User: The target is a Sel1 repeat family protein.

Target sequence: MRVFYGMLGVFVFLSCTLSVRASDDYYTNLKKDANSGNALAQYKLGAMYLVVSGDYKKAFYWTNKSAIQGNSDAQNNLGLLYYYGRGVDKNIKKAGYWWGKAADAGNASAQNDLAMLYKNGLLKDARCDKIMDLLNSSAQKDFELAYLNIGNLYSTGECVNRDMHEAVIWWEKASIKNNGQAEFNLAGAYMRGDGVFPDSGMADIYLKKSCSHGYAGACDLLKK

Starting minibinder: RLREALKEAFRSLFSRFFDDEDERRHADEFAEEFLDDADSSSDDDDDLSEDDLERLLEEFLDRFVTSLARYRFRRERERDGFGDSLSERLRR

Predicted starting complex, target first:
């Protein structure tokens, strides 16, 4: 076999061969376990169809089988599939149902998303105590979007008395997790002196952080 | 070095799935954290066999697919403005 010349060529070939073999073995074993009824394997196979193949119907099929068996990560993803209408017709009520099950099992992403369904009026009987319970439970699990959303509620006075000092505290927690939206909000707070003493230097620092963390609105402002 | 070779193998696995700089950054960050966890959980010296490398690549793939799915859904929430009408009011 006259395949590769020099050490670098041999290494590159071996790396590619190992990568292909690992991928094939992973998919084969995953499909075998999912067909045998393993809920975790069904969840992972659903995720694989979602992000690797883009086959949303197969993603829904396997995610649904796993969710019915009580896998809370699959229940969370099933809520997302219904919310966005991926592989299944969009259905907000079913998204709320499956996020409800995942939230009861402690899934922080589902807790946050269910709270936002209630807050945005997409589900009936929205109550502020329920919204806040879900967001606080999600934040206790260090879920970044819950920090952002609690800070936003304090900044508007929705469900809580308006308190920009509290909003800044919660947005700082989200900023530690590199949340660009929270950093944009912090830049605004420092620029206006809302909840903090005005500080244009800190405002500029947070605006730059916000852009570097992928918030396009901040990048657009810095270009001006 | 072996760490950089592993990162190149991970990039080779996923270069076909990414058109987006943010997704590439996510994959690189995940690979760094994965390799840090693998180093801390290993009692072994620097001798990694071909079988050890293949097992490590399989473990990486197993954990990465679910991480990427979570990441993509998070980005969809941000693009869709799900629960985020406040940011537009604060821009003013």
């Amino acid at each position: 076999m006259r395949v590769f010349y020099g050490m670098l060529g041999v290494f590159v070939f071996l790396s590619c061969t190992l990568s292909v073999r690992a991928s094939d073995d992973y998919y084969t074993n995953l499909k075998k376990d999912a067909n045998s009824g393993n809920a975790l394997a069904q969840y992972k196979l659903g995720a694989m169809y979602l992000v690797v193949s883009g086959d949303y119907k197969k993603a829904f099929y396997w995610t649904n089988k796993s969710a019915i068996q009580g896998n809370s990560d699959a229940q969370n993803n099933l809520g997302l599939l219904y919310y966005y209408g991926r592989g299944v017709d969009k259905n907000i009520k079913k998204a709320g149902y499956w996020w409800g099950k995942a939230a009861d099992a402690g899934n922080a992403s589902a807790q946050n998303d269910l709270a936002m369904l209630y807050k945005n009026g997409l589900l009936k009987d929205a109550r502020c105590d329920k919204i806040m319970d879900l967001l606080n439970s999600s934040a206790q699990k260090d879920f970044e979007l819950a920090y952002l959303n609690i800070g936003n509620l304090y900044s508007t006075g929705e469900c809580v008395n308006r308190d920009m000092h509290e909003a800044v505290i919660w947005w700082e927690k989200a900023s530690i997790k590199n949340n660009g939206q929270a950093e944009f909000n912090l830049a605004g707070a420092y620029m206006r002196g809302d909840g903090v003493f005005p500080d244009s230097g800190m405002a500029d620092i947070y605006l730059k952080k916000s852009c570097s963390h992928g918030y396009a609105g901040a990048c657009d402002l810095l270009k001006k | 070095r072996l760490r950089e070779a592993l990162k190149e193998a991970f990039r080779s696995l996923f270069s076909r799935f990414f058109d987006d700089e943010d997704e590439r950054r996510h994959a690189d960050e995940f690979a760094e954290e994965f390799l840090d966890d693998a180093d801390s959980s290993s009692d072994d010296d620097d001798d990694l066999s071909e079988d050890d490398l293949e097992r490590l690549l399989e473990e990486f793939l197993d954990r990465f697919v679910t991480s990427l799915a979570r990441y993509r859904f998070r980005r969809e929430r941000e693009r869709d403005g799900f629960g985020d009408s406040l940011s537009e009011r604060l821009r003013r």

All structures and outcomes here are computed, not measured.

The first mutant is F73Y+S87F+L90F. Binder F73 rests on target L50, L80 and Y84, binder S87 grazes the target around N185, and binder L90 touches that asparagine. What happens?

Expert: Predicted binding is weaker, and no reliable pose emerges. A hydroxyl may suit the leucine-rich patch poorly, or the added rings may crowd the interface.

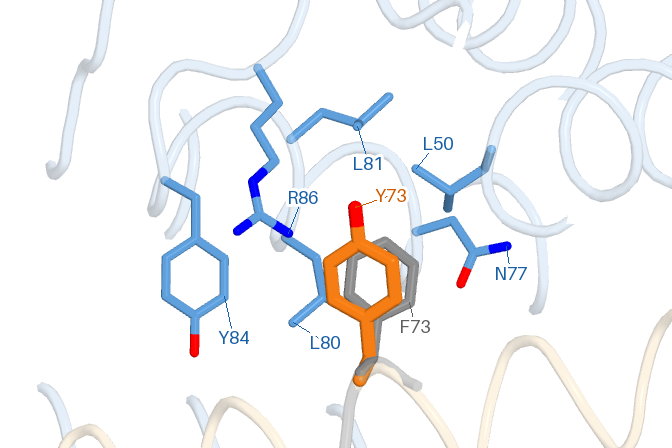
F73Y near target L50, L80 and Y84, with the old side chain gray, the new orange and target residues blue. Here and below, any dashes link polar atoms that lie close in one sampled model; only those that persist from model to model count as bonds in the text.

User: What about L57I+D62E+V65I? Binder L57 touches target L18, binder D62 meets target Y26 and forms a salt bridge with K44, and binder V65 contacts target A47 and M48.

Expert: This is computed to be unfavorable, again without a dependable pose. All three mutations are conservative, suggesting that this face of binder helix 3 needs a precise fit.

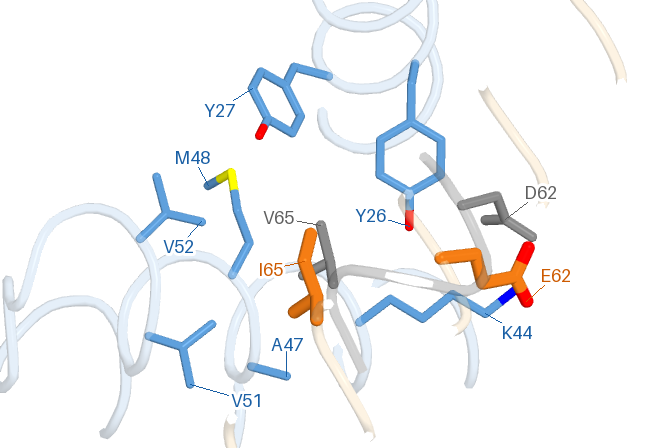
V65I and D62E near target Y26, K44, A47 and M48.

User: And F17W+F18V+E50P? Binder F17 touches target V52 and binder E50 touches target L18, while binder F18 has no lasting partner.

Expert: Predicted binding is stronger, making this the incumbent. The tryptophan keeps target V52, the valine remains unengaged, and the proline only brushes target L18. Proline often suits the start of a helix, but the contacts don't explain the gain.

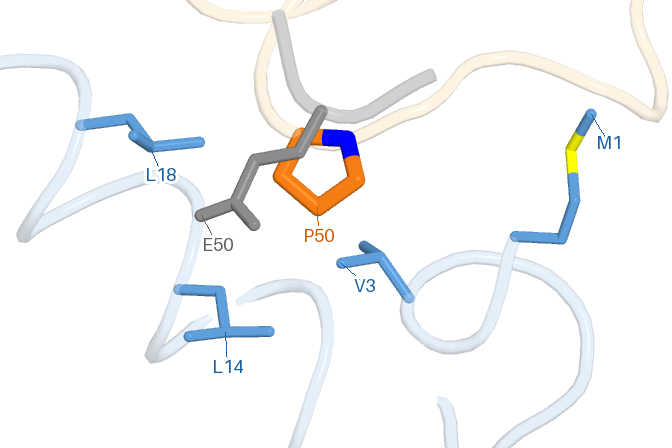
E50P near target M1 and L18.

User: Next is W17Y+D47F+R70Q+D80W. Binder W17, D47 and D80 touch target V52, M1 and Y84 respectively; binder R70 has no steady contact.

Expert: Predicted binding is about the same, so the incumbent stays. The tyrosine and glutamine add hydrogen bonds to target S23 and N77, and the phenylalanine finds target F4. Weakened contacts with target Y84 may offset those gains.

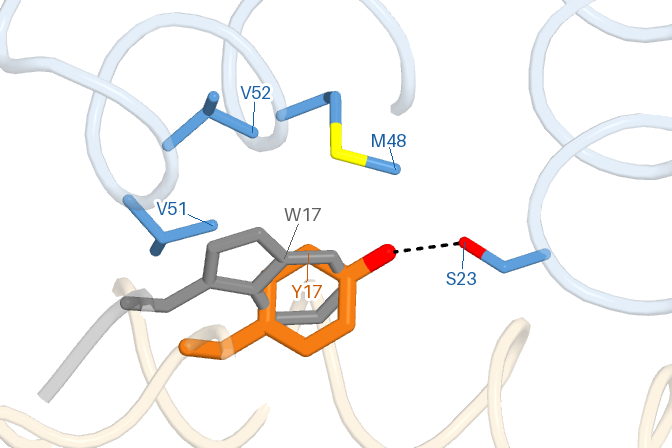
W17Y near target S23 and V52.

User: How does D47L+L57E+E76L+L86K fare? The old residues touch target M1, L18, Y84 and N152 in that order, and binder E76 also pairs with target R86.

Expert: It is computed to be unfavorable, and the pose shifts. Binder positions 47 and 86 lose their partners, and the salt bridge disappears. The new glutamate hydrogen-bonds to target S19, but placing a charge against target L18 is plausibly costly.

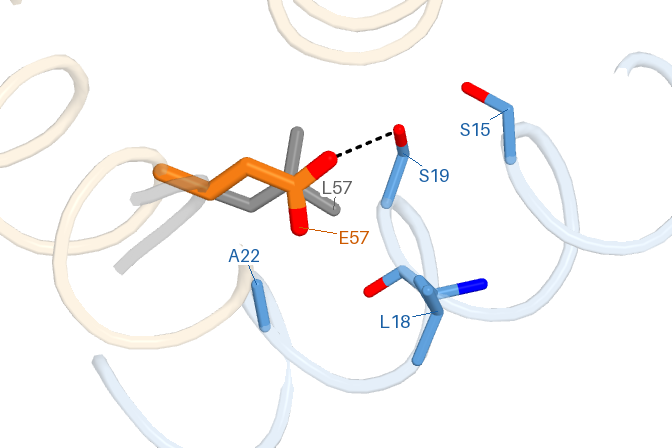
L57E near target L18 and S19.

User: Consider L13I+E76A+R77Q+G83N. Binder L13 touches target S19, and binder E76 meets target Y84 and R86. Binder R77 bonds to target Y84, S109 and D113, while binder G83 skims target N149.

Expert: Predicted binding is stronger, and this becomes the incumbent. The isoleucine keeps target S19, the alanine and glutamine lie against target Y84, and the glutamine and asparagine hydrogen-bond to target D113 and N149 respectively. Binder D80 and F82 gain hydrogen bonds too. This network may outweigh the lost salt bridges, though no mutation can be credited alone.

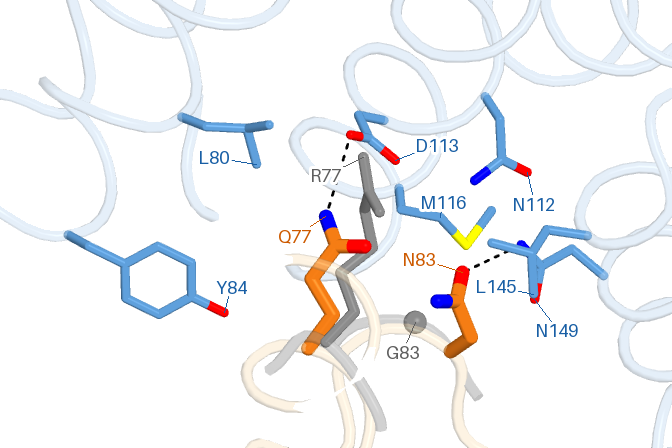
R77Q and G83N near target Y84, D113 and N149.

User: What of L68V+A76L+L86N+S87Y? Binder L68, A76 and L86 touch target V51, Y84 and S155, and binder S87 hydrogen-bonds to target N185.

Expert: Predicted binding is weaker. The tyrosine reaches widely, including target W171 and R192, but binder position 76 loses its backbone bond to target Y84, and helix 3 loses contacts with target A22 and Y26. Bulk at one end may disturb the fit elsewhere.

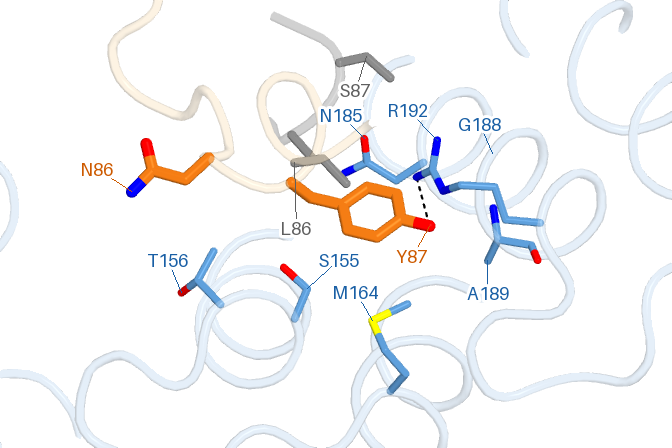
S87Y and L86N near target S155, N185 and R192, with the old binder overlaid on the new pose.

User: Take L2W+L53I+E54V+V65L. Binder L2 touches target F11, and binder L53 touches target F11, S15 and L18. Binder E54 pairs with target R21, and binder V65 sits on target A47, M48 and V51.

Expert: The combination is computed to be unfavorable. The isoleucine retains only target L18, the salt bridge goes, and the leucine trades target A47 for Y26. Poorer packing at binder 53 or 65 could be responsible.

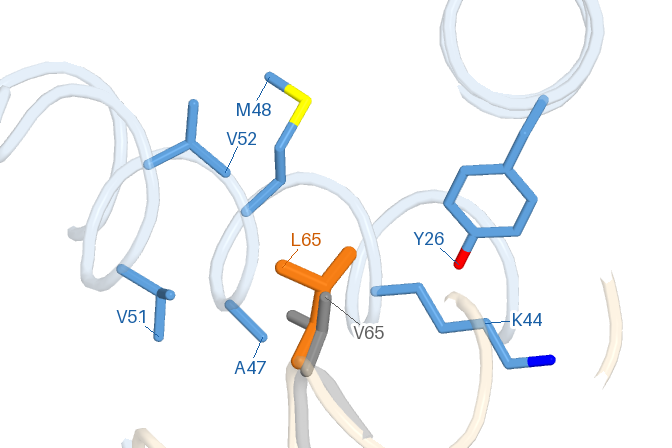
V65L near target Y26, A47, M48 and V51.

User: And R1Y+L6I+E54Q+E58Q? Binder R1 grazes target L8, and binder L6 is unengaged. Both glutamates lie near target D25, with binder E54 bridging to target R21 and binder E58 touching target A22.

Expert: Predicted binding is essentially unchanged. The tyrosine settles on target L8, and binder Q54 hydrogen-bonds to target D25. Relief from charge repulsion may roughly balance the lost salt bridge.

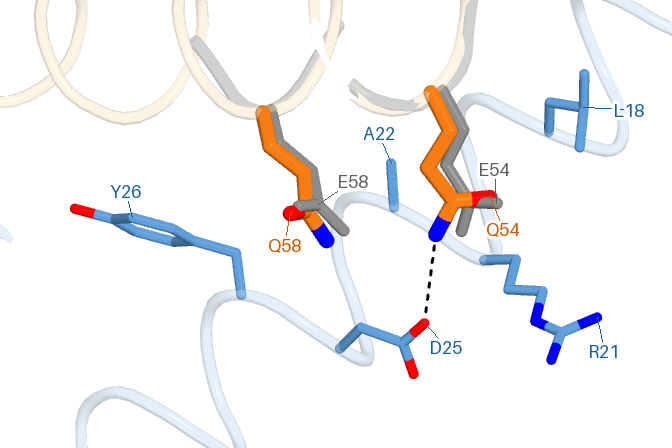
E54Q and E58Q near target R21, A22 and D25.

User: What about E8A+A9S+V65L? Binder E8 has no steady partner, the backbone of binder A9 bonds to target S19, and binder V65 contacts target A47, M48 and V51.

Expert: Predicted binding is weaker. The serine bonds to target S15 instead, and binder S12 also loses target S19. The leucine again leaves target A47. Every mutant enlarging binder V65 has fared worse, hinting at limited room, although each carries other mutations.

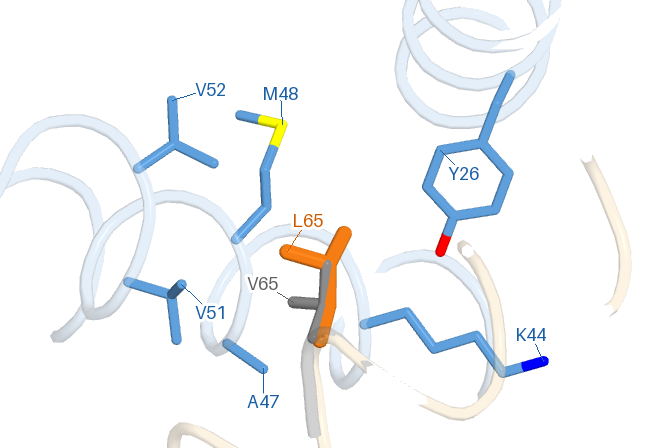
V65L near target Y26, A47 and V51.

User: How about E8W+S12F+L57F+R72L? Binder E8 is unengaged, binder S12 bonds to target S19, binder L57 touches target L18, and binder R72 bonds to the backbone of target V51.

Expert: This mutant is computed to be unfavorable. The rings add packing along target V12 to V20, but the hydrogen bonds to target S19 and V51 vanish. Extra hydrophobic contact apparently cannot replace them.

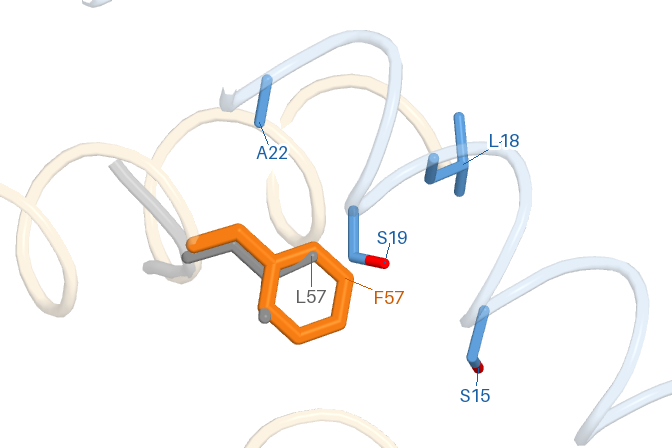
L57F near target S15, L18 and S19.

User: Next is A5T+E58I+T66P+E78Q. Binder A5, E58 and T66 touch target F11, A22 and Y43, with the glutamate near target D25. Binder E78 grazes target Y215.

Expert: Predicted binding is stronger, giving a new incumbent. Those contacts persist, and binder L57 gains target A22. Isoleucine removes a repulsion and may suit that alanine; the earlier mutant containing E58Q was neutral, so charge alone may not suffice. The contacts don't explain why a mid-helix proline is tolerated.

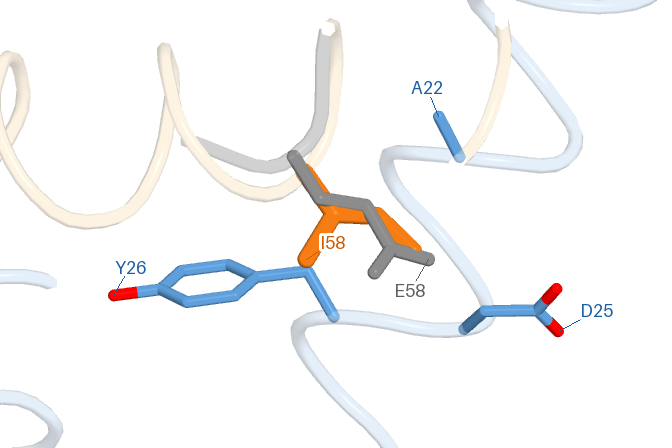
E58I near target A22 and D25.

User: And L2M+L61V+F82M+S85Y? Binder L2 now has no steady partner, and binder L61 touches target S23 and Y26. Binder F82 nestles among target Y83, W99, D113 and M116, its backbone bonding to target N120. Binder S85 touches target N152.

Expert: Here predicted binding is weaker. The valine loses target S23, and binder M82 keeps the packing but loses the N120 bond. The tyrosine adds target K119, seemingly too little to compensate.

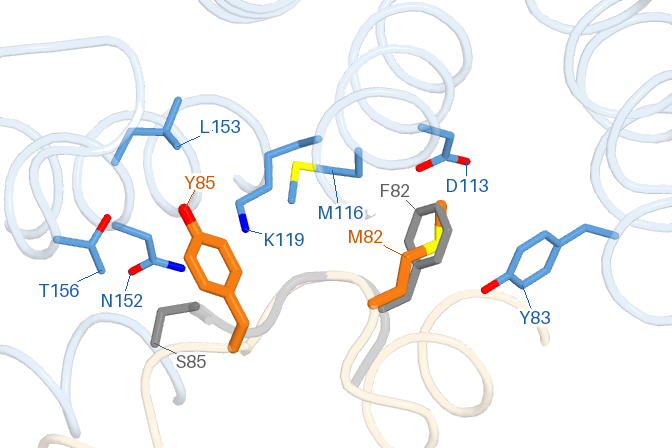
F82M and S85Y near target Y83, M116, K119 and N152.

User: What does L2A+L61Y+D62N+R70F do? Binder L2 and R70 are unengaged, binder L61 touches target S23 and Y26, and binder D62 bonds to target Y26 and K44.

Expert: It is computed to be unfavorable. The tyrosine reaches target S19 and A22, and the phenylalanine finds target S109 and F143. However, the asparagine loses both the Y26 hydrogen bond and the K44 salt bridge, a likely cost.

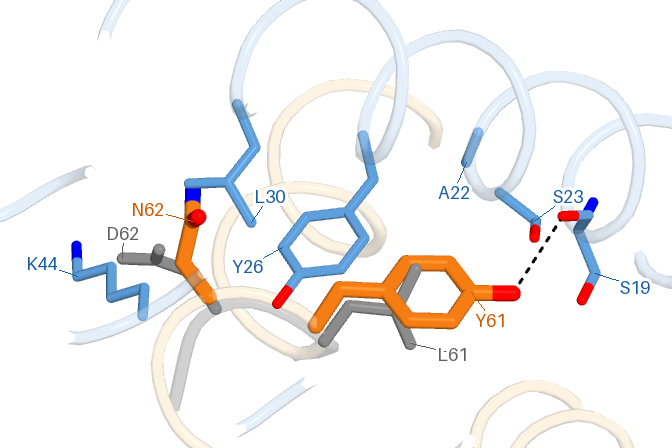
L61Y and D62N near target S19, Y26 and K44.

User: Consider D47W+L48K+L68I+L86K. Binder D47 and L48 currently lack steady contacts, while binder L68 touches target V51 and binder L86 touches target E158.

Expert: The change is computed to be neutral. Both loop positions stay unengaged, the isoleucine keeps target V51, and the lysine only skims target E158. These positions appear fairly tolerant.

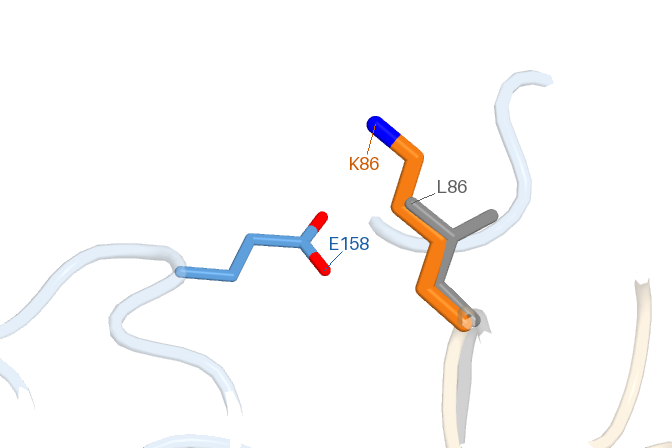
L86K near target E158.

User: How about E54V+S85T+E88Q? Binder E54 pairs with target R21 near D25, binder S85 touches target N152, and binder E88 bonds to target Q181.

Expert: Predicted binding holds about level. The valine rests on target L18 and A22, the threonine adds target T156, and the glutamine switches to target N185. Again the R21 salt bridge seems dispensable, perhaps because repulsion from D25 leaves with it.

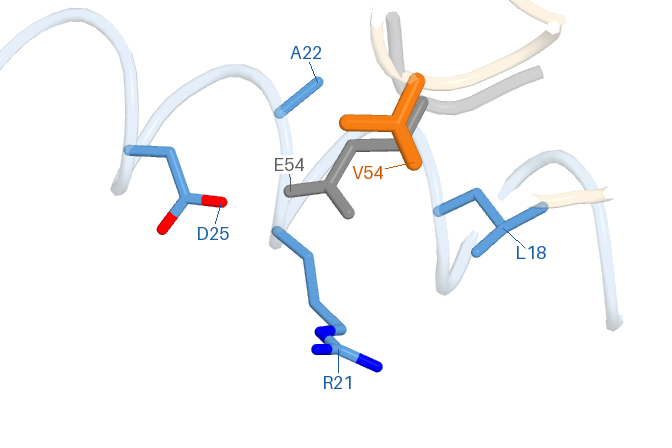
E54V near target L18, R21, A22 and D25.

User: Which design is best overall, and what does this target want?

Expert: The incumbent combines F17W+F18V+E50P, L13I+E76A+R77Q+G83N and A5T+E58I+T66P+E78Q. Its predicted binding is far stronger than the starting design's, with a confidently modelled interface.

Final sequence: RLRETLKEAFRSIFSRWVDDEDERRHADEFAEEFLDDADSSSDDDDDLSPDDLERLLIEFLDRFVPSLARYRFRRAQQRDGFNDSLSERLRR

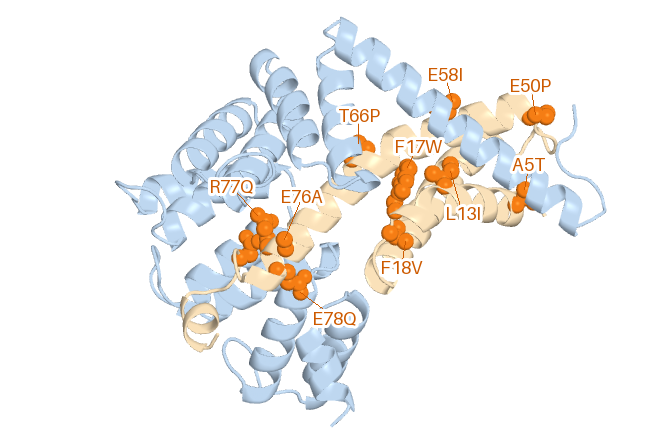
The final complex, with the target pale blue, the binder pale orange and side chains differing from the start as orange spheres.

The predictions favor closely fitted aliphatic residues on binder helix 3: L53, L57, I58 and L61 along target L18 to Y26, and V65 against target A47, M48 and V51. They favor aromatics at binder 73, against target L50, L80 and Y84, and at binder 82, among target Y83, W99 and M116.

Favored polar contacts are binder S12 with target S19, binder D62 with target Y26 and K44, binder R72 with the target V51 backbone, and binder Q77 and N83 with target D113 and N149. Binder 47, 48, 54 and 86 look more forgiving.

Since mutations always came in groups, these assignments are inferences. The predictions argue against enlarging binder 65, placing leucine at 76 or an aromatic at 87, replacing binder L57, L61 or D62, and trading hydrogen bonds for bulk.